# Reading a Designed Interface on Low Molecular Weight Phosphotyrosine Phosphatase

The surface covered here is a patch of loops rich in tyrosine and acidic side chains, bordered by short stretches of helix that carry arginines. It belongs to the low molecular weight phosphotyrosine protein phosphatase, an enzyme that removes phosphate from phosphorylated tyrosines. The binder is a small helical protein of 94 residues. Every structure and every outcome below was computed by a structure prediction model, not measured in a laboratory.

Target sequence: MAEVGSKSVLFVCLGNICRSPIAEAVFRKLVTDENVSDNWRIDSAATSTYEVGNPPDYRGQNCMKKHGIHMQHIARQITREDFATFDYILCMDESNLRDLNRKSNQVKNCKAKIELLGSYDPQKQLIIEDPYYGNDSDFEVVYQQCLRCCKAFLEKTH

Starting binder sequence: SRRRRSRRRARRLLEEVLRRIERYQRRNDLSREDQRALDEIIERLRKGYRKREGRMSLREMVRLALHAIAEFEQSVSPRTRRFLDELADFVLRQ

Computed backbone of the complex, before any changes:
């Protein structure tokens, strides 16, 4: 049964192992802390296929453990149904955005607003850089960006 | 040992992937965008491998290569995208 007044958000990055699982976990914690989790459908996905079936990068897992945030996810690729069923698709960088726009043009009933997650950042750090080639400090930067953006997104959408 | 064999295979995979990219660059009249994307893939592969200080397993090398290819696949012409798809297929079979 669909929940009355419910909203939906899909976080997207290249591989769904470094950035989008962090955004998903952070947002899930925020809505849980605000007692509005029942109002939200929350997930994450990849634009590519190479990490499908894998858990998040261990560096991201360590980062989330350090901040006391539960993160459990298995990478999956975005589907045609995602464009038709999510209210918001929030991605990490310009390459994600280009890919998503191309994919959405192939879907007849794209419901989703496709945006950069960073567009919500009060600090105006628009791009959430891919930390794959980096170290633990790059994952911390991603976490802090996701926290600011997700908080602002939640405030703007309720 | 199994670890040493995996590390040797990882190094060989890196070398073969680099060889294929460089051959493609030599044998084709590529746009600046395609050339830049391929150079970036090369740099990502070398940087990622060096960061592991020679201890990269075959599995890790496969994942590194697939990630680097995927990162730039949307930045290139259809012809070069086809080459990258074939390269990814080769990597997946390792």
């Amino acid at each position: 049964m669909a929940e009355v007044g419910s909203k939906s958000v899909l976080f997207v990055c290249l591989g769904n192992i470094c950035r989008s699982p962090i955004a998903e976990a952070v947002f899930r914690k925020l809505v849980t802390d605000e007692n509005v989790s029942d109002n939200w459908r929350i997930d994450s996905a990849a634009t590519s296929t190479y990490e499908v079936g894998n858990p998040p990068d261990y560096r991201g897992q360590n980062c989330m453990k350090k901040h006391g945030i539960h993160m459990q996810h298995i990478a999956r690729q975005i589907t045609r149904e995602d464009f038709a069923t999510f209210d918001y698709i929030l991605c990490m960088d310009e390459s994600n955005l280009r890919d998503l726009n191309r994919k959405s043009n192939q879907v007849k009933n794209c419901k989703a607003k496709i945006e950069l997650l960073g567009s919500y950042d009060p600090q105006k750090q628009l791009i959430i850089e891919d930390p794959y080639y980096g170290n633990d400090s790059d994952f911390e930067v991603v976490y802090q960006q996701c926290l600011r953006c997700c908080k602002a997104f939640l405030e703007k959408t309720h | 040992s199994r670890r040493r064999r995996s590390r040797r295979r990882a190094r060989r995979l890196l070398e073969e992937v680099l060889r294929r990219i460089e051959r493609y660059q030599r044998r084709n009249d590529l746009s600046r965008e395609d050339q830049r994307a391929l150079d970036e893939i090369i740099e990502r592969l070398r940087k990622g491998y060096r960061k592991r200080e020679g201890r990269m397993s075959l599995r890790e090398m496969v994942r590194l290569a697939l990630h680097a290819i995927a990162e730039f696949e949307q930045s290139v012409s259809p012809r070069t995208r086809r080459f990258l798809d074939e390269l990814a297929d080769f990597v997946l079979r390792q």

On the target, the patch centers on Leu14, Tyr50, Glu51, Asp130, Tyr132, Tyr133 and Gly134, with Arg59 on one side and Ser95, Arg98, Asp99 and Arg102 on the other. The starting binder meets it mostly with helices 2 and 3. Binder Arg44 lies against target Tyr133, and binder Lys51 hydrogen-bonds to the backbone of Gly134 despite sitting near the equally positive Arg59. Binder Arg63 forms a salt bridge with Glu51, while Leu64, Leu66 and Ala70 fill in around the tyrosines and Leu14. Binder His67 contacts Leu14, Tyr132 and Tyr133 and hydrogen-bonds to Asp130. Binder Glu71 hydrogen-bonds to Tyr133 but lies near the negative Asp130, and Gln74 reaches Asp99 and Arg102.

## R44Q and E73Q

What happens when Arg44 in helix 2 and Glu73 in the loop after helix 3 both become glutamine? The mutant is predicted to destabilize the complex strongly, so the starting design remains the best design so far. Arg44 had rested on target Tyr133, while Glu73 had no lasting contact. The model finds no reliable placement for the mutant, so its new contacts cannot be read. Losing the positive charge at 44 may contribute, but the paired mutation prevents a firm assignment.

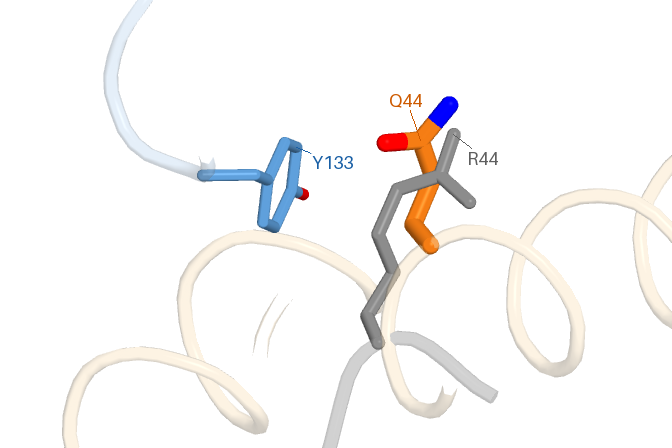
R44Q in close-up, with the old side chain in gray, the new one in orange and target Tyr133 in blue. Here and below, any dashes link polar atoms that lie close in one sampled model; the text goes by what most predictions agree on, which may be fewer bonds.

## H67V and Q74Y

Can the middle of helix 3 take a valine at His67 if the nearby loop residue Gln74 becomes tyrosine? This pair is predicted to destabilize the complex by a wide margin, and it is not kept. His67 had touched Leu14, Tyr132 and Tyr133 of the target and hydrogen-bonded to Asp130; Gln74 had reached Asp99 and Arg102. No dependable pose replaces these contacts. Valine cannot form a side-chain hydrogen bond, which probably matters beside Asp130, though the share due to Q74Y is unknown.

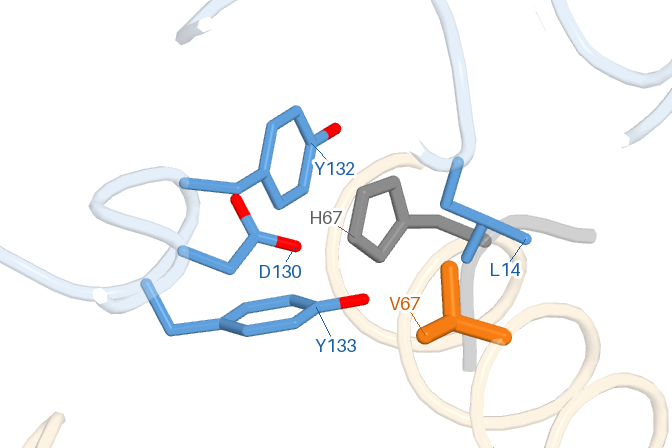
H67V in close-up, with target residues Leu14, Asp130, Tyr132 and Tyr133.

## K51Y and Q74N

Suppose Lys51 in helix 2 becomes tyrosine and Gln74 is shortened to asparagine: does the complex gain or lose? It is predicted to be stabilized, and both mutations carry forward in the new best design so far. Lys51 had hydrogen-bonded to the backbone of Gly134 near the like-charged Arg59 of the target. Tyr51 instead lies against Gly134 and Asn135. Asn74 keeps Arg102 but gives up Asp99. Elsewhere, binder Lys47 and Ala68 now meet Tyr133, and Leu64 reaches Tyr132. Removing a positive charge from beside Arg59 is a likely help, but the two mutations were not separated.

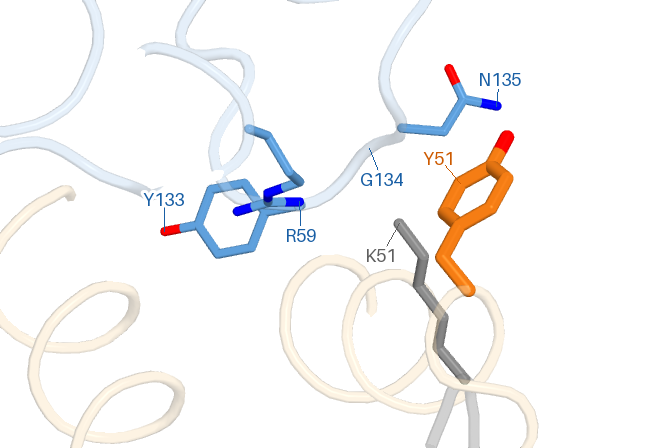
K51Y in close-up, with target residues Arg59, Tyr133, Gly134 and Asn135.

## K47R and R63F

Would a bulkier positive residue at Lys47, in helix 2, work alongside an aromatic one at Arg63, at the start of helix 3? The double mutant is predicted to destabilize the complex, and the previous design stands. Lys47 had rested on target Tyr133, whereas Arg47 only grazes it. Phe63 still lies against Glu51, but the salt bridge is gone, and binder Glu71 also loses Leu14. Since phenylalanine carries no charge, it plausibly makes a poorer partner for Glu51.

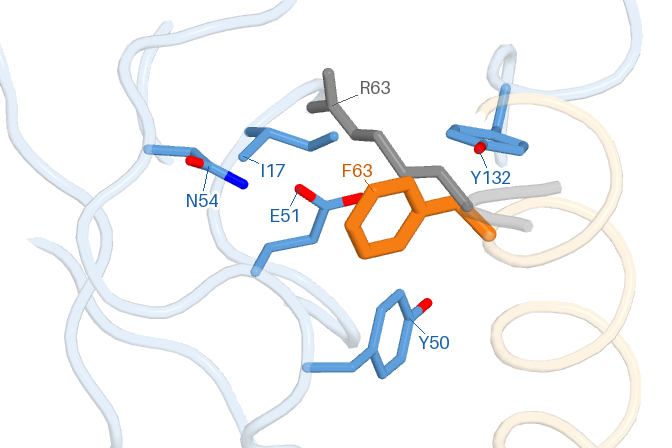
R63F in close-up, with target residues Ile17, Tyr50, Glu51, Asn54 and Tyr132.

## R63K and E71S

If charge is what counts at Arg63, is lysine enough, and can Glu71 further along helix 3 shrink to serine? The model says no to the pair: it is predicted to destabilize the complex, and neither mutation is retained. Lys63 keeps the positive charge but not the salt bridge with target Glu51, making only slight contact with Tyr132. Ser71 keeps its backbone hydrogen bond to Ser95, yet loses Leu14 and the hydrogen bond to Tyr133. The smaller serine probably reaches less of the surface, even though it also removes a negative charge from near Asp130.

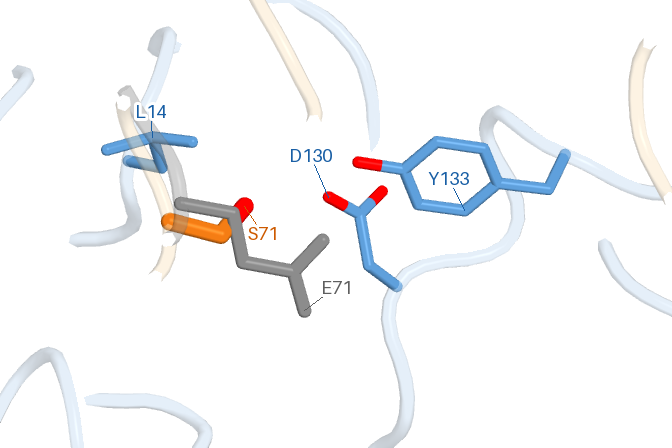
E71S in close-up, with target residues Leu14, Asp130 and Tyr133.

## R44L and R52Q

Can helix 2 give up two positive charges, with Arg44 becoming leucine and Arg52 glutamine? Doing so is predicted to destabilize the complex severely, and the best design so far does not change. Leu44 still rests on target Tyr133, so that contact alone cannot account for the result. Arg52 had sat near the like-charged Arg59, and Gln52 has no lasting contact. Binder His67 also loses Tyr50, and Glu71 its hydrogen bond to Tyr133. Loss of positive charge facing a patch with several acidic residues is one possible reason.

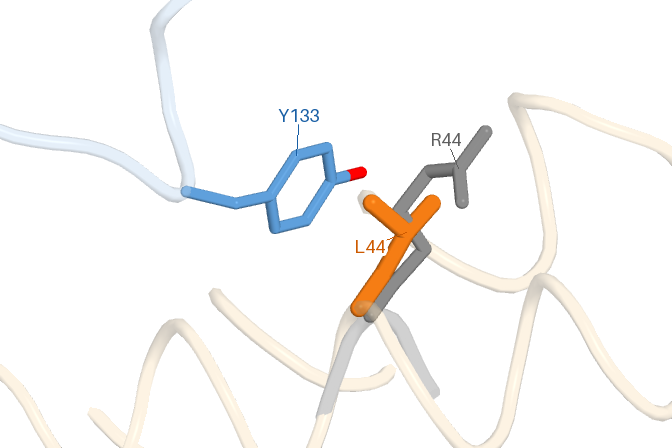
R44L in close-up, with target Tyr133.

## K47E and H67M

What if Lys47 has its charge reversed to glutamate while His67 becomes methionine? A large loss follows: the mutant is predicted to destabilize the complex, and it is set aside. Lys47 had leaned on target Tyr133. His67 had touched Leu14, Tyr50, Tyr132 and Tyr133, with hydrogen bonds to Tyr50 and Asp130. The model offers no trustworthy arrangement for either new side chain. Methionine has length but not histidine's hydrogen-bonding ability, a likely handicap here, though K47E may share the blame.

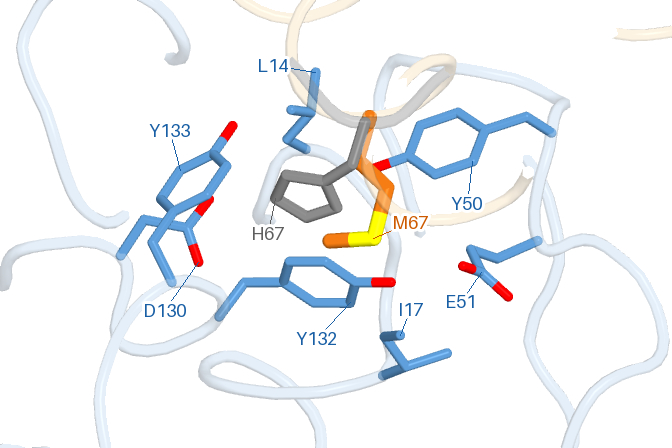
H67M, laid onto the earlier design's pose, with target residues Leu14, Ile17, Tyr50, Glu51, Asp130, Tyr132 and Tyr133.

## R44K and Y51N

How does helix 2 fare when Arg44 becomes lysine, keeping its charge, and Tyr51 becomes the smaller, polar asparagine? Together they are predicted to stabilize the complex, and this mutant becomes the best design so far. Lys44 rests on target Tyr133 as arginine did. Tyr51 had covered Gly134 and Asn135; Asn51 keeps Gly134 and adds a side-chain hydrogen bond to the backbone of Tyr133. Binder Ala68 loses a backbone hydrogen bond to Tyr133. The new polar contact may outweigh that loss, but credit cannot be divided between the mutations.

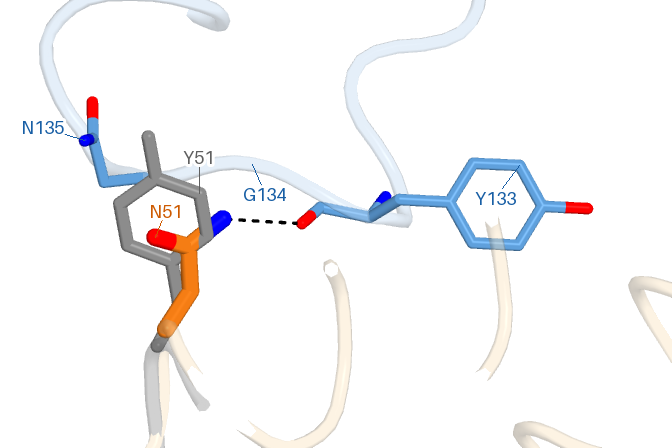
Y51N in close-up, with target residues Tyr133, Gly134 and Asn135.

## R4E and D29R

Do charge reversals matter at Arg4 in helix 1 and Asp29 in a loop? Hardly at all: the pair is predicted to leave the stability of the complex about where it was, and the mutations are not carried forward. None of the four side chains, old or new, has a lasting contact with the target. Distance from the interface is the simplest explanation.

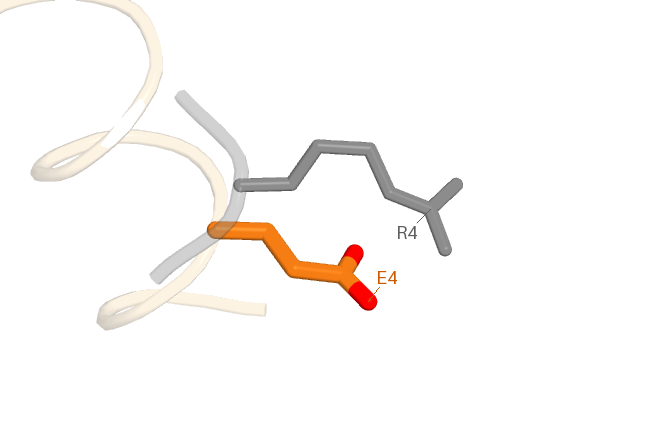
R4E in close-up, where no target residue is near enough to be drawn.

## G48T and E71R

Glu71 sits near acidic target residues, so might arginine suit it better, with Gly48 in helix 2 becoming threonine? On the contrary, the mutant is predicted to destabilize the complex greatly, and the earlier design is kept. Glu71 had touched Leu14, hydrogen-bonded to Tyr133 and made a backbone hydrogen bond to Ser95, all while near Asp93 and Asp130. Arg71 keeps only the Ser95 bond. Thr48, like Gly48, makes only light contact with Tyr133. Asn74 gains Asp99, but Asn51 loses both its contacts and Leu64 loses Tyr132. Simple charge matching does not explain this result.

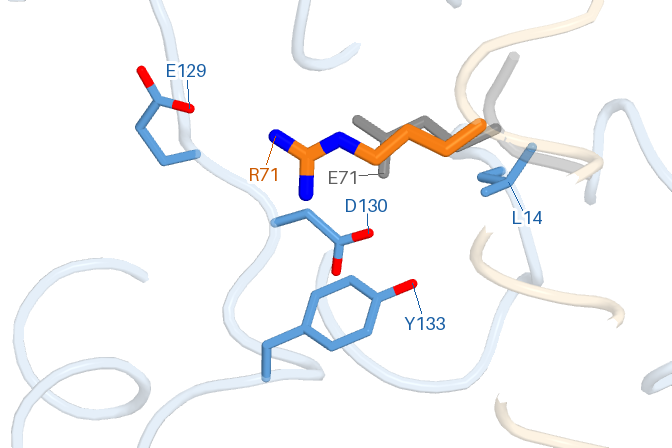
E71R in close-up, with target residues Leu14, Glu129, Asp130 and Tyr133.

## S57T and E60N

What can two mutations near the start of helix 3 do, with Ser57 in the preceding loop becoming threonine and Glu60 becoming asparagine? They are predicted to stabilize the complex, and both enter the new best design so far. Yet Ser57 and Thr57 alike have no lasting target contact, and Glu60's faint touch on Tyr132 disappears in Asn60. The contacts therefore do not explain the gain, nor do they show which mutation matters.

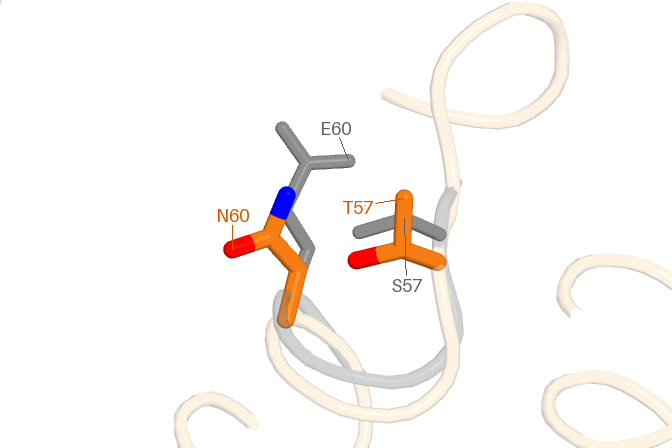
E60N and S57T in close-up, where no target residue is near enough to be drawn.

## A70E and A88E

Can two small alanines, Ala70 in helix 3 and Ala88 in helix 4, become glutamates? The change is predicted to destabilize the complex, so both alanines stay. Ala70 had nestled against target Leu14 and Tyr50; Glu70 holds on to Tyr50 but loses Leu14. Ala88's light touch on Tyr50 vanishes, while binder His67 gains contact with Asp130. A charged side chain is probably a poor match for the greasy Leu14.

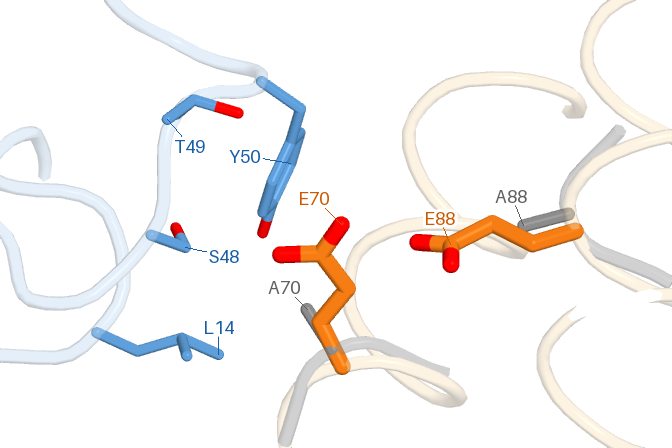
A70E and A88E in close-up, with target residues Leu14, Ser48, Thr49 and Tyr50.

## A70Y and S75W

If a charge is placed at Ala70, one problem is polarity; would an uncharged tyrosine do better there, with Ser75 in the loop becoming tryptophan? Compared with the best design so far, this mutant too is predicted to destabilize the complex, and it goes no further. Tyr70 keeps target Tyr50 but not Leu14. Ser75 gives up its hydrogen bond to Arg98, although Trp75 covers Glu94, Ser95 and Arg98, and His67 gains Tyr50. More contact does not bring a better outcome here; side-chain bulk may be the cost.

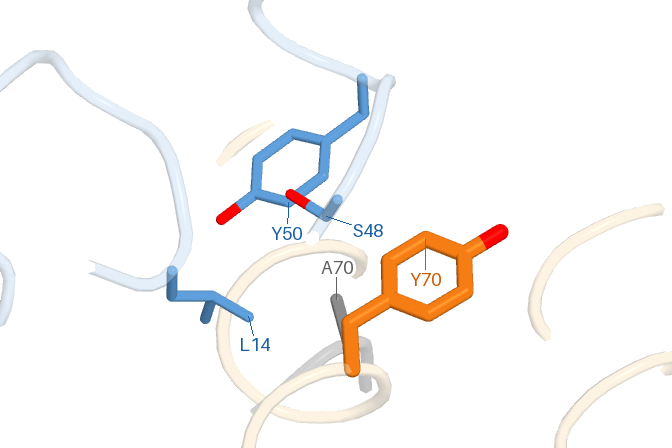
A70Y in close-up, with target residues Leu14, Ser48 and Tyr50.

## L66A and E71H

How much does helix 3 depend on the size of Leu66 when Glu71 also becomes histidine? The combination is predicted to destabilize the complex, leaving the best design so far in place. Ala66 still touches target Tyr50, and binder Leu92 joins it there. His71 retains Leu14, the hydrogen bond to Tyr133 and the backbone bond to Ser95, and now lies against Asp130. With so much preserved, the contacts give no clear reason; the smaller greasy surface of alanine is one possibility.

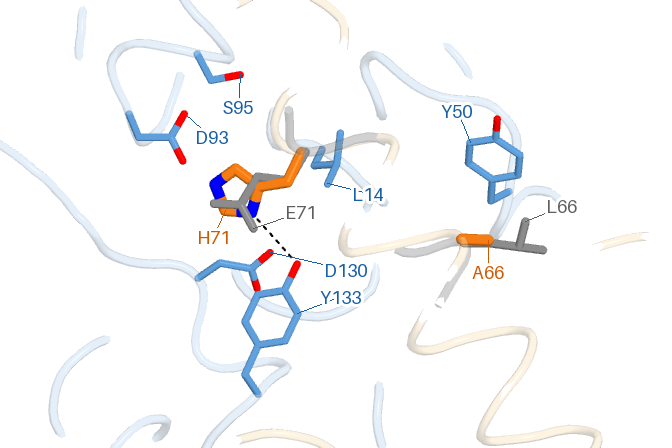
E71H and L66A in close-up, with target residues Leu14, Tyr50, Asp93, Ser95, Asp130 and Tyr133.

## A68V and N74Q

Is there room to enlarge Ala68 in helix 3 to valine while Asn74 returns to the longer glutamine? The answer is a predicted destabilization of the complex, and alanine and asparagine remain. Val68 still rests on target Tyr133, and Gln74 trades faint touches on Arg98, Asp99 and Arg102 for a hydrogen bond to Arg102. Glu71 is no longer near Asp93. These contacts do not account for the loss, and either added bulk could be involved.

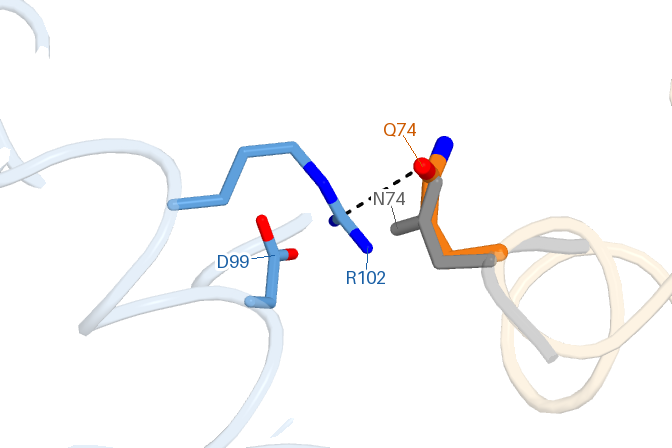
N74Q in close-up, with target residues Asp99 and Arg102.

## N51Y and A88L

Tyrosine has already appeared at position 51; what does it do now in place of Asn51, with Ala88 in helix 4 becoming leucine? In this setting the pair is predicted to destabilize the complex, and Asn51 stays. Tyr51 covers target Gly134 and Asn135 but lacks asparagine's hydrogen bond to the backbone of Tyr133. Leu88 touches Tyr50 as lightly as alanine did. His67 gains a backbone hydrogen bond to Tyr133, while Glu71 loses Leu14. The lost side-chain bond at 51 is a reasonable suspect, not an isolated cause.

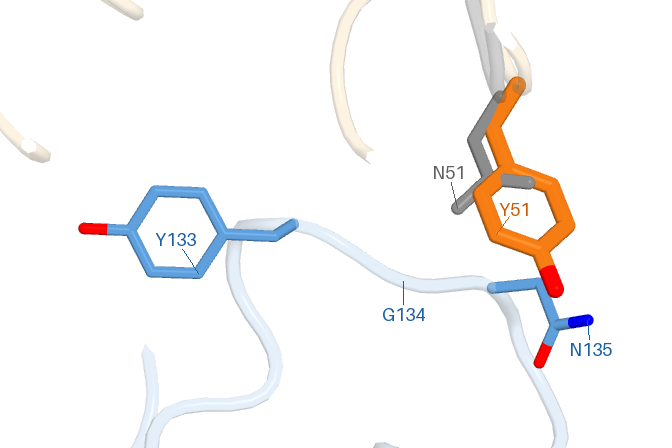
N51Y in close-up, with target residues Tyr133, Gly134 and Asn135.

## N51L and R52I

What becomes of helix 2 if neighbors Asn51 and Arg52 both turn greasy, as leucine and isoleucine? The complex is predicted to be destabilized to a large degree, and the mutant is dropped. Leu51 rests on target Tyr133, but Asn51's hydrogen bond to that residue's backbone is lost, along with Gly134. Arg52 had bonded to the backbone of Tyr132 despite lying near Arg59; Ile52 has no lasting contact. Neither new side chain can form hydrogen bonds, which likely hurts at this polar edge.

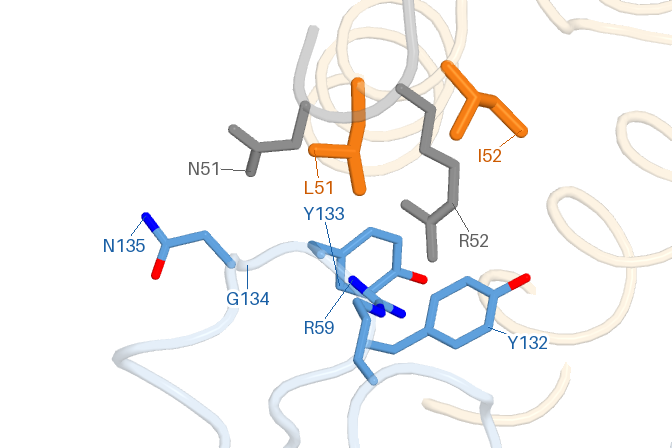
N51L and R52I in close-up, with target residues Arg59, Tyr132, Tyr133, Gly134 and Asn135.

## R63Q and E73K

Could glutamine replace Arg63 through polarity alone, while Glu73 has its charge reversed to lysine? The mutant is predicted to destabilize the complex heavily, and both original residues are kept. Arg63 had held target Glu51 in a salt bridge. Gln63 has no charge to offer and is left with a backbone hydrogen bond to Tyr132. Position 73 lacks a lasting contact before and after, so its part in the loss cannot be read from the interface.

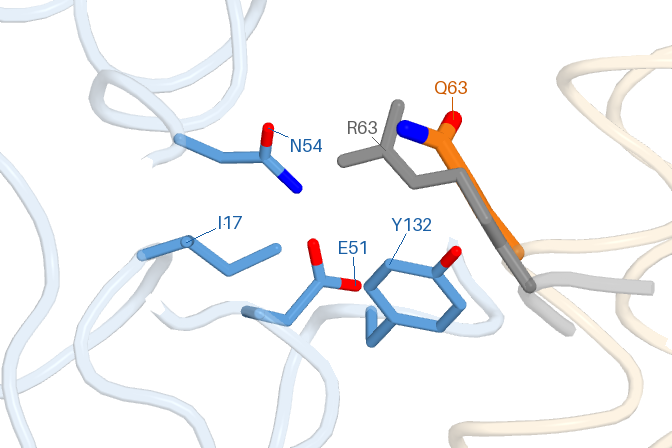
R63Q in close-up, with target residues Ile17, Glu51, Asn54 and Tyr132.

## The overall best design

The overall best is the mutant that introduced S57T and E60N. Relative to the starting binder it carries R44K, K51N, S57T, E60N and Q74N, and it is predicted to stabilize the complex by a large margin. The model is confident of its interface.

Best binder sequence: SRRRRSRRRARRLLEEVLRRIERYQRRNDLSREDQRALDEIIEKLRKGYRNREGRMTLRNMVRLALHAIAEFENSVSPRTRRFLDELADFVLRQ

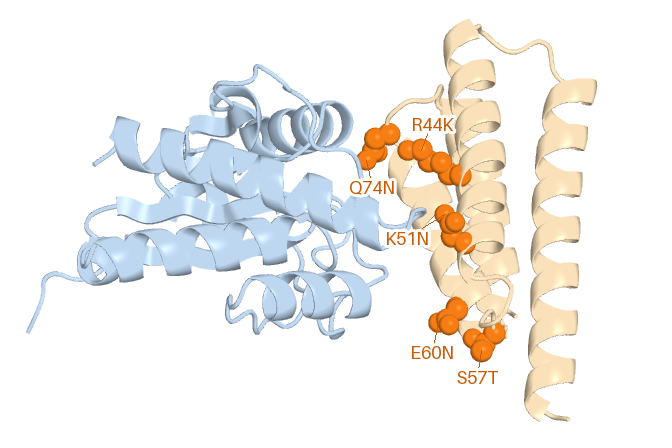
The whole complex, with the target in pale blue, the binder in pale orange and the side chains that differ from the start as orange spheres.

## What this target wants from a binder

The predictions favor two helices that combine small or greasy residues with well-placed polar ones. In helix 2, a positive residue at 44 and lysine at 47 suit target Tyr133. Asparagine at 51 and arginine at 52 reach the backbones of Tyr133 and Tyr132. At 44 and 52, the uncharged replacements tried all came with large predicted losses, though always in pairs.

In helix 3, arginine at 63 is favored for its salt bridge with Glu51; phenylalanine, lysine and glutamine all appear in poorer mutants. Leucines at 64 and 66 serve the tyrosines, and histidine at 67 combines broad contact with a hydrogen bond to Asp130. Small alanines at 68 and 70 fit beside Tyr133, Tyr50 and Leu14. Glutamate at 71 is favored despite its acidic neighbors, a warning against judging by charge alone.

In the loop beyond, asparagine at 74 and serine at 75 appear in the best design, while larger residues there accompany losses. The predictions advise against bulk or charge at 70, greasy side chains at 51 and 52, and loss of hydrogen-bonding ability at 67. Because the mutations came in pairs, these remain leads rather than isolated effects. The gain with S57T and E60N is a reminder that contacts do not explain everything.